# Fitting a nanobody to a molybdopterin synthase sulfur carrier subunit

A surface that mixes carboxylates, exposed backbone and small hydrophobic patches asks a binder to satisfy polar groups while fitting closely over nonpolar ones. The site here, formed mostly by helices and adjoining loops, belongs to the molybdopterin synthase sulfur carrier subunit from Breoghania. All structures and outcomes are computational predictions, and no effect on binding has been measured experimentally.

Target sequence: MSETNLTSPVGTRRIQLRAGLVERAAMPFLDIPVPAQASAAALRAGIAEAYPELADVLGGCLLIAGDRVLGEDETVSAGMPLALVPPMRGG

Starting nanobody: QVQLQESGGGLVQAGGSLRLSCAASGTTINDSKVGWYRQAPGKEREFVATINDDGRTGYADSVKGRFTISRDNAKNTVYLQMNSLKPEDTAVYYCAVRRYRNNFGFYLKVYWGQGTQVTVSS

The predicted pose of the binder on its target:
């Protein structure tokens, strides 16, 4: 007899929130389901749909992979650290 | 099935107060993230306030210091206390809930209420 624990969906990506986004959303990170190779556009669409607390500010935010800003059609490798930051400039 | 019912809207003079309620059924709010959103005619829906299952809260800059989100788990209800109301707060206010993930999969579906009108007159 085997027991299968169904916990999190396979392919969930964690995206760290930075700066005032943490206070706005009342959480330090997001978890979203993504395919193994997700574009930055697909990540943004997934965030907007699953986290309405961010949807109206998301267009001004940058998606960061490692230390690099993702281009909109750029595909993200599995395991690459992701962050969402508001536009920088004095605040 | 999840259902949300907003109430408490109405017409109020600038500087006044209202308290909105969002009563939930089909889910337990103490295991959920609940938020308030608003939409004025001709504008996109915008975030107002949120409360996590652990009680932490977040607010849009435009309402911080004037609005307070809270919950009463025994009544399965979330509230939005709105003080120092301004005409620009006029909108339909919606509550939304994200349910806790079940054992069988990833569940990020957001359930929306039907909305309650708040009108702030000068």
């Amino acid at each position: 007899m085997s027991e299968t624990n169904l916990t999190s969906p396979v392919g969930t990506r964690r995206i760290q929130l930075r700066a005032g986004l943490v206070e706005r959303a009342a959480m330090p990170f997001l978890d979203i389901p993504v395919p193994a190779q997700a574009s930055a556009a697909a990540l943004r669409a997934g965030i907007a749909e699953a986290y309405p607390e961010l949807a109206d500010v998301l267009g001004g935010c940058l998606l960061i992979a490692g230390d690099r800003v993702l281009g909109e059609d750029e595909t993200v490798s599995a395991g690459m650290p992701l962050a969402l930051v508001p536009p920088m400039r004095g605040g | 099935q999840v259902q949300l019912q907003e109430s408490g809207g109405g017409l109020v003079q600038a500087g006044g107060s209202l308290r909105l309620s969002c009563a939930a059924s089909g889910t337990t709010i103490n295991d959920s993230k609940v938020g308030w959103y608003r939409q004025a005619p001709g504008k996109e829906r915008e975030f107002v306030a949120t409360i996590n299952d652990d009680g932490r809260t977040g607010y849009a800059d435009s309402v911080k210091g004037r609005f307070t989100i809270s919950r009463d788990n025994a009544k399965n209800t979330v509230y939005l206390q709105m003080n120092s109301l301004k005409p620009e707060d006029t909108a339909v206010y919606y509550c939304a809930v994200r349910r806790y993930r079940n054992n069988f999969g990833f569940y990020l579906k957001v359930y929306w209420g039907q909305g309650t009108q708040v009108t702030v007159s000068s």

Numbering runs sequentially along each chain, without an antibody scheme. Initially, the binder's Lys33 and Arg98 form salt bridges with target Glu53, while its Tyr37, Val110 and Trp112 pack around target Pro52.

## 1. Positions 58 and 106

With arginine in place of Gly58 in CDR2 and valine in place of Phe106 in CDR3, the modelled interface deteriorates sharply. Gly58 lies at the edge of target Glu23, Arg24 and Ala26, and Phe106 rests on target Pro33. The variant has no reliable docking geometry, so crowding by arginine and loss of the ring are both only possible causes.

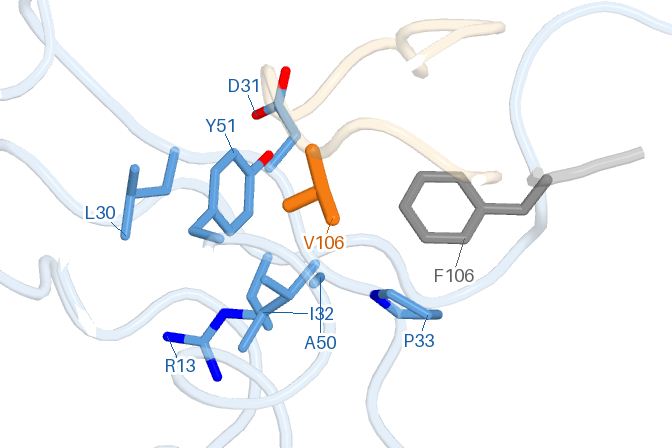
Valine in place of Phe106, overlaid on the earlier pose near target Ile32 and Pro33, with the old side chain gray, the new one orange and the target blue. Only one of the repeated predictions is pictured each time, with dashes for its possible hydrogen bonds; the text goes by what most predictions agree on, which may be fewer bonds.

## 2. Positions 57 and 110

Asparagine in place of Thr57 in CDR2 and leucine in place of Val110 in CDR3 leave predicted affinity about the same. Position 57 stays peripheral, and leucine covers target Pro52 as valine does. New packing on target Ala25 and Met27 may offset losses elsewhere, including the binder's Lys33 salt bridge. The starting design stays.

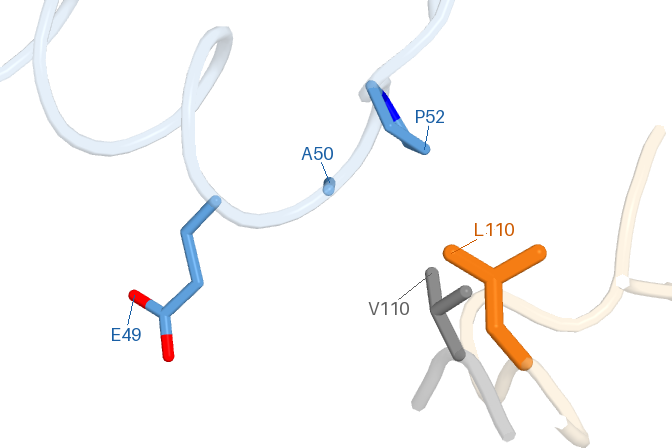
Leucine in place of Val110, beside target Ala50 and Pro52.

## 3. Positions 58, 101 and 106

Histidine in place of Gly58, with isoleucine in place of both Arg101 and Phe106 in CDR3, is predicted to destabilize the complex severely. No dependable pose emerges. Arg101 has no steady partner to lose, which points tentatively to bulk at 58 or altered packing on target Pro33.

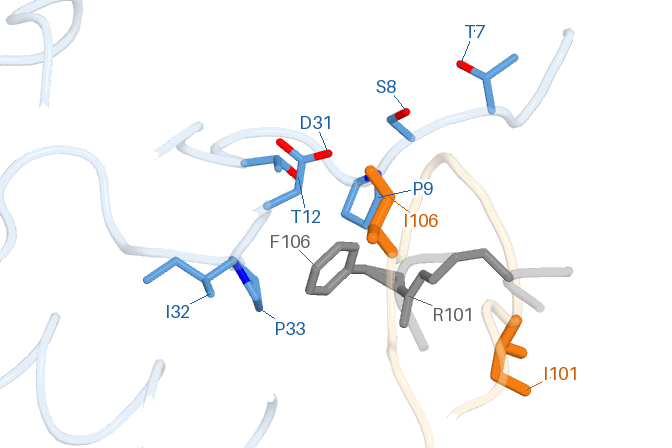
Isoleucine in place of Arg101 and Phe106, overlaid on the earlier pose near target Thr12 and Pro33.

## 4. Positions 50, 106 and 110

This variant has asparagine in place of both Thr50 in CDR2 and Phe106, and isoleucine in place of Val110. Predicted affinity is lower. Ile110 keeps the packing on target Pro52 and Asn50 remains marginal, but the small, polar Asn106 only grazes target Pro33. The binder's Lys33 also loses its packing on target Met27 and Glu53. Reduced nonpolar coverage is a plausible cause.

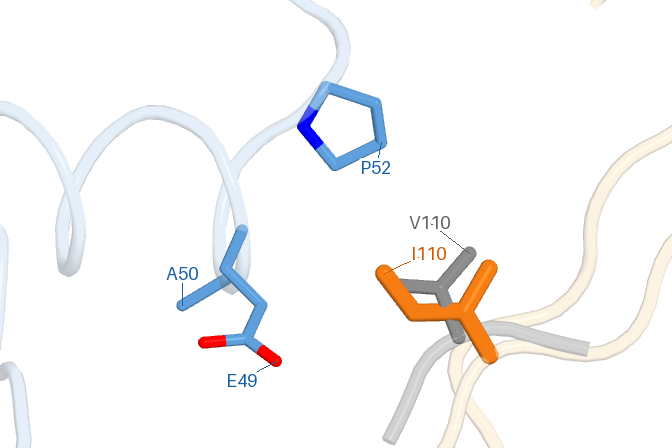
Isoleucine in place of Val110, with target Glu49, Ala50 and Pro52.

## 5. Positions 98, 103 and 106

CDR3 receives phenylalanine in place of Arg98, valine in place of Asn103 and tryptophan in place of Phe106, and the modelled interface deteriorates greatly. Arg98 normally pairs with target Glu53, hydrogen-bonds to the target's Ala50 backbone and lies against its Tyr51. Phenylalanine can supply neither polar interaction, though without a credible pose the other mutations cannot be excluded.

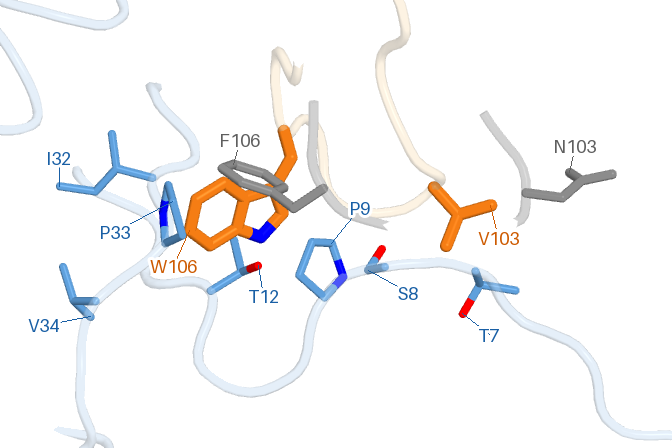
Tryptophan in place of Phe106 and valine in place of Asn103, overlaid on the earlier pose near target Pro9, Thr12 and Pro33.

## 6. Positions 56 and 57

Predicted affinity is much lower with tyrosine in place of Arg56 and valine in place of Thr57. Both original CDR2 residues merely skirt the target near Ala26, so their contacts do not explain why the variant finds no convincing placement.

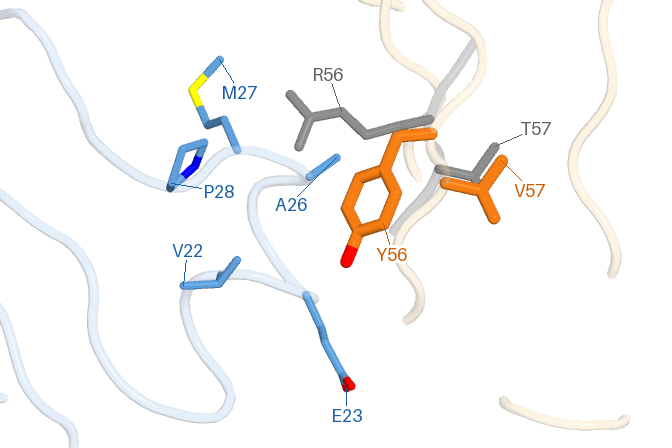
Tyrosine in place of Arg56 and valine in place of Thr57, near target Glu23, Ala26 and Met27.

## 7. Positions 59, 98 and 110

Histidine in place of Tyr59 in CDR2, tryptophan in place of Arg98 and leucine in place of Val110 are predicted to destabilize the complex strongly. The docking becomes uncertain. Tyr59 has little target contact and Leu110 is tolerated in variant 2, so suspicion falls on removing the positive charge beside target Glu53.

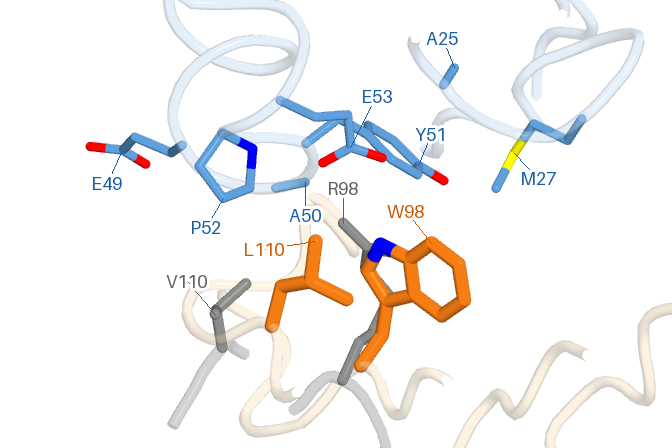
Tryptophan in place of Arg98 and leucine in place of Val110, around target Tyr51, Pro52 and Glu53.

## 8. Positions 52, 57 and 98

With isoleucine in place of Asn52 in CDR2, tyrosine in place of Thr57 and lysine in place of Arg98, the modelled interface deteriorates drastically and no pose is trustworthy. Lysine retains the charge, but isoleucine's side chain cannot replace asparagine's hydrogen bonding to the target's Ala26 backbone. That loss, or the bulk at 57, may matter.

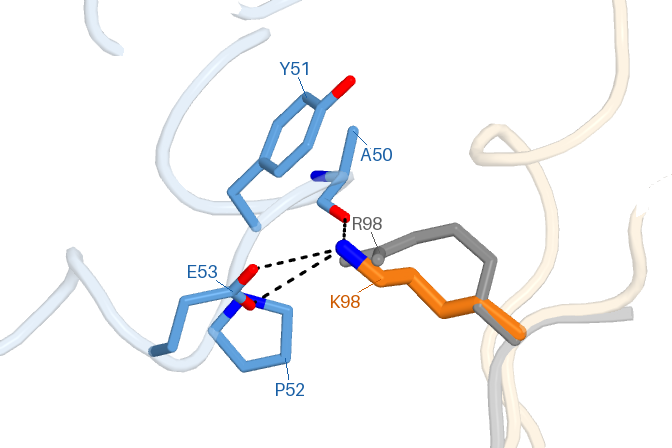
Lysine in place of Arg98, near target Ala50 and Glu53.

## 9. Positions 104, 108 and 110

In CDR3, aspartate in place of Phe104 accompanies isoleucine in place of both Leu108 and Val110. The modelled interface improves. Ile108 packs against target Pro33 and Ala50, where leucine made only glancing contact, and Ile110 reaches target Ala50 as well as Pro52. Position 104 has no steady partner either way. A closer nonpolar fit is the likely benefit, although no mutation is isolated.

This becomes the best design so far. In its model, the binder's Thr50 packs on target Ala25, Arg56 hydrogen-bonds to the target's Ala26 backbone, and Arg101 pairs with target Glu3.

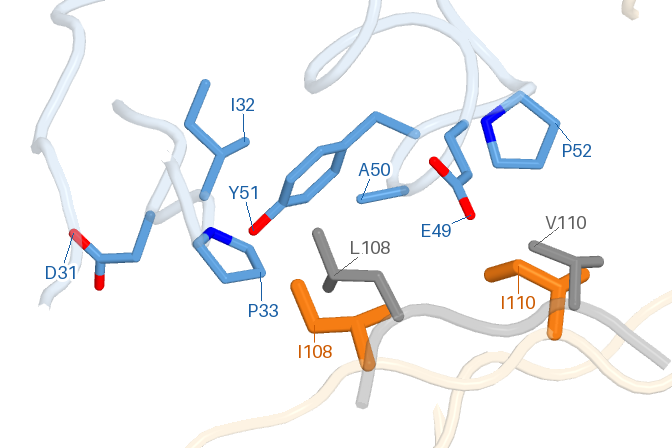
Isoleucine in place of Leu108 and Val110, against target Pro33, Ala50 and Pro52.

## 10. Positions 100, 101 and 106

Predicted affinity is essentially unchanged by three CDR3 mutations: leucine in place of Tyr100, glutamine in place of Arg101 and arginine in place of Phe106. The salt bridge to target Glu3 disappears, as does the Arg56 hydrogen bond. Arg106, however, bonds to the target's Val10 backbone, perhaps compensating. Variant 9 remains the best design so far.

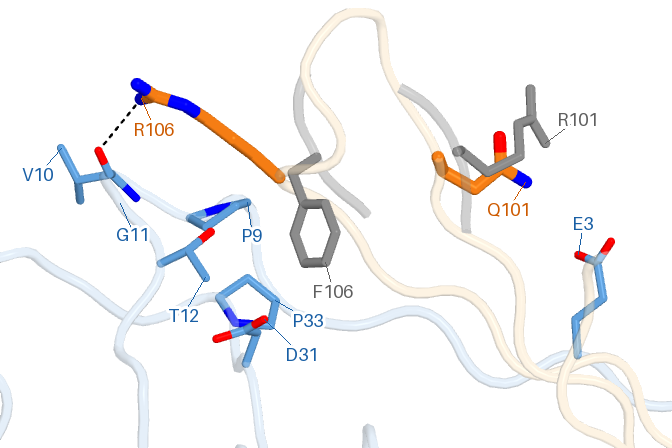
Arginine in place of Phe106 and glutamine in place of Arg101, with target Glu3, Val10 and Pro33.

## 11. Positions 57, 98 and 110

Isoleucine in place of Thr57, lysine in place of Arg98 and leucine in place of Ile110 leave the modelled interface about level, and are not kept. Lysine preserves the bonds to target Glu53 and Ala50, though not the packing on Tyr51. Leucine still covers target Ala50 and Pro52. Lys98 alone therefore seems unlikely to explain variant 8.

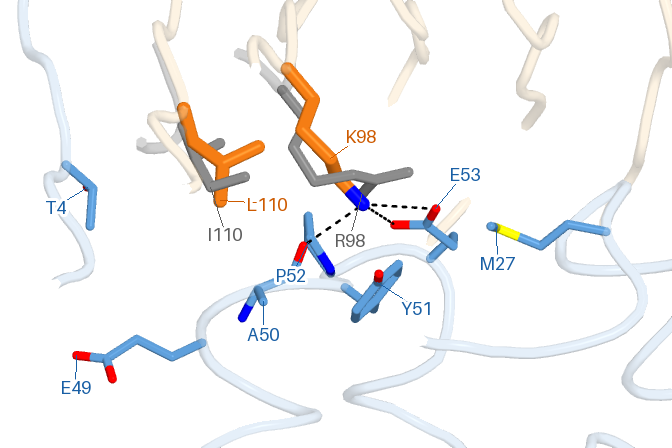
Lysine in place of Arg98 and leucine in place of Ile110, around target Ala50, Pro52 and Glu53.

## 12. Positions 50 and 101

Isoleucine in place of Thr50 and serine in place of Arg101 are predicted to destabilize the complex. Position 50 shifts from target Ala25 onto Glu53, setting hydrocarbon against an acidic residue, and the salt bridge to target Glu3 goes. Since variant 10 tolerates losing that bridge, Ile50 is the likelier cause.

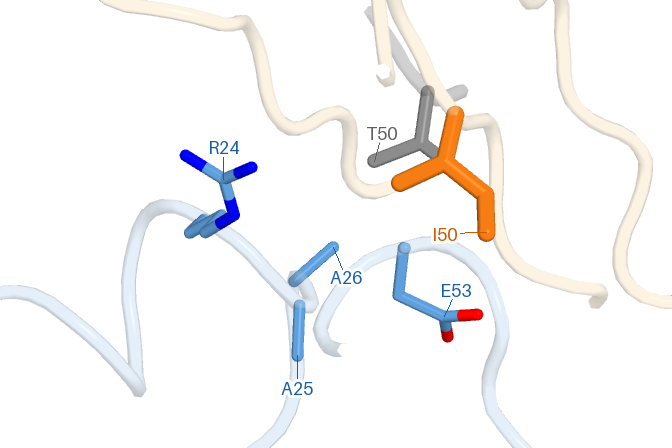
Isoleucine in place of Thr50, near target Ala25 and Glu53.

## 13. Positions 54 and 56

With glutamate in place of Asp54 and glycine in place of Arg56, both in CDR2, predicted affinity is higher. Position 54 has no steady contact before or after, and glycine gives up the hydrogen bond to target Ala26. The binder's Lys33, however, now packs on target Ala26 and Met27, suggesting that removing bulk lets the surfaces settle together. Both mutations carry forward into the new best design so far.

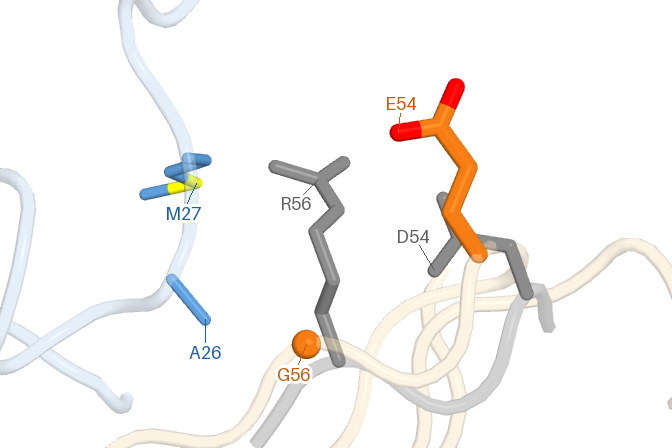
Glycine in place of Arg56 and glutamate in place of Asp54, near target Ala26 and Met27.

## 14. Positions 33 and 106

Valine in place of Lys33 in CDR1 and leucine in place of Phe106 make little difference to predicted affinity. Valine forfeits the salt bridge to target Glu53, the backbone bond to Ala25 and the packing on Ala26 and Met27. Leucine extends its coverage beyond target Thr12 and Pro33 to Asp31 and Ile32, which may compensate. Variant 13 stays in place.

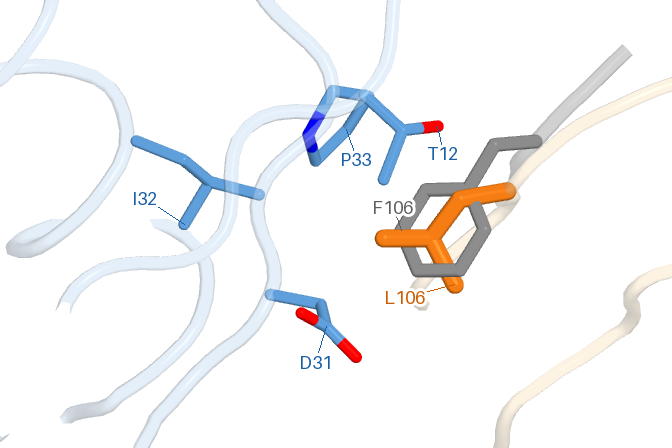
Leucine in place of Phe106, against target Thr12, Asp31, Ile32 and Pro33.

## 15. Positions 58, 100 and 110

The modelled interface deteriorates heavily with leucine in place of Gly58, arginine in place of Tyr100 and phenylalanine in place of Ile110. No reliable pose remains. A rigid ring may fit poorly over target Pro52, but every replacement of Gly58 has also accompanied a large predicted loss, hinting at little room there.

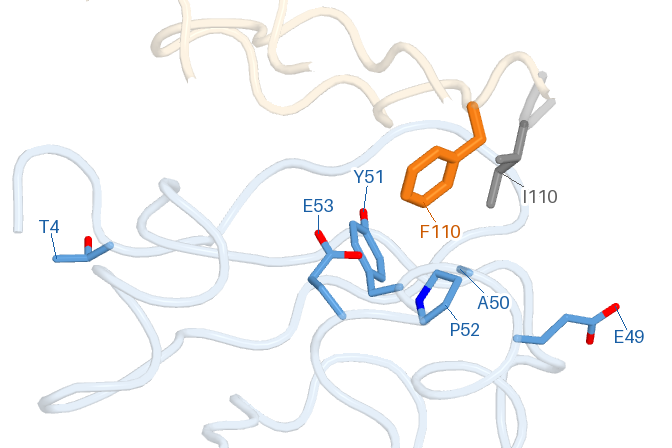
Phenylalanine in place of Ile110, near target Ala50 and Pro52.

## 16. Positions 50 and 108

Methionine in place of Thr50 and glutamine in place of Ile108 give far lower predicted affinity, with no well-defined docking. Methionine may be too long beside target Ala25, while glutamine brings a polar amide to the nonpolar patch of target Pro33, Ala50 and Tyr51. Either could be responsible.

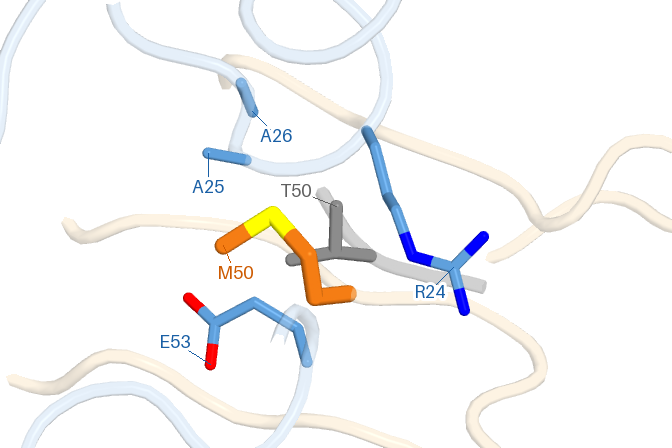
Methionine in place of Thr50, near target Ala25 and Glu53.

## What the predictions favor

The overall best is variant 13, carrying Glu54, Gly56, Asp104, Ile108 and Ile110. Its predicted affinity is higher than at the start, with moderate confidence in the modelled interface.

Final nanobody: QVQLQESGGGLVQAGGSLRLSCAASGTTINDSKVGWYRQAPGKEREFVATINDEGGTGYADSVKGRFTISRDNAKNTVYLQMNSLKPEDTAVYYCAVRRYRNNDGFYIKIYWGQGTQVTVSS

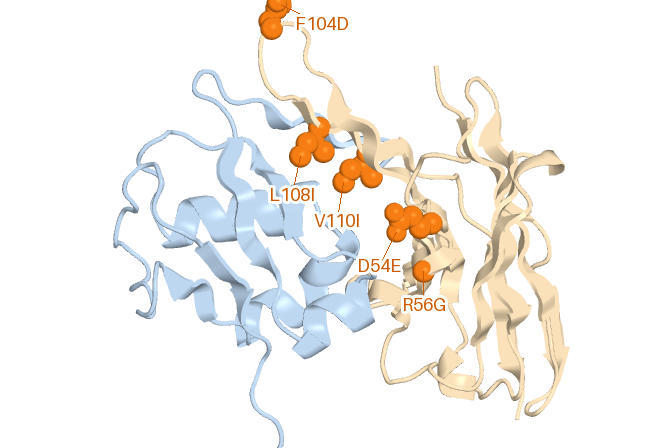
The final complex, with the target pale blue, the binder pale orange and side chains that differ from the start as orange spheres.

The predictions favor a positive residue at binder position 98, arginine or lysine, to meet target Glu53 and the Ala50 backbone. The binder's Lys33 and Asn52 engage the target backbone at Ala25 and Ala26, although losing Lys33 appears compensable. Framework residues Tyr37, Phe47 and Trp112, never varied, support the interface around target Arg24, Pro52 and Glu53.

Over the target's Pro33, Ala50 and Pro52, the models favor branched aliphatic side chains: isoleucine at binder position 108, and isoleucine or leucine at 110. Position 106 accommodates phenylalanine, leucine or arginine in suitable combinations.

CDR2 fares best with small residues, namely Thr50, Gly56 and Gly58. Because mutations always came in groups, the cautions are inferences: avoid bulk at 50 and 58, aromatics at 98 and 110, and a polar side chain at 108.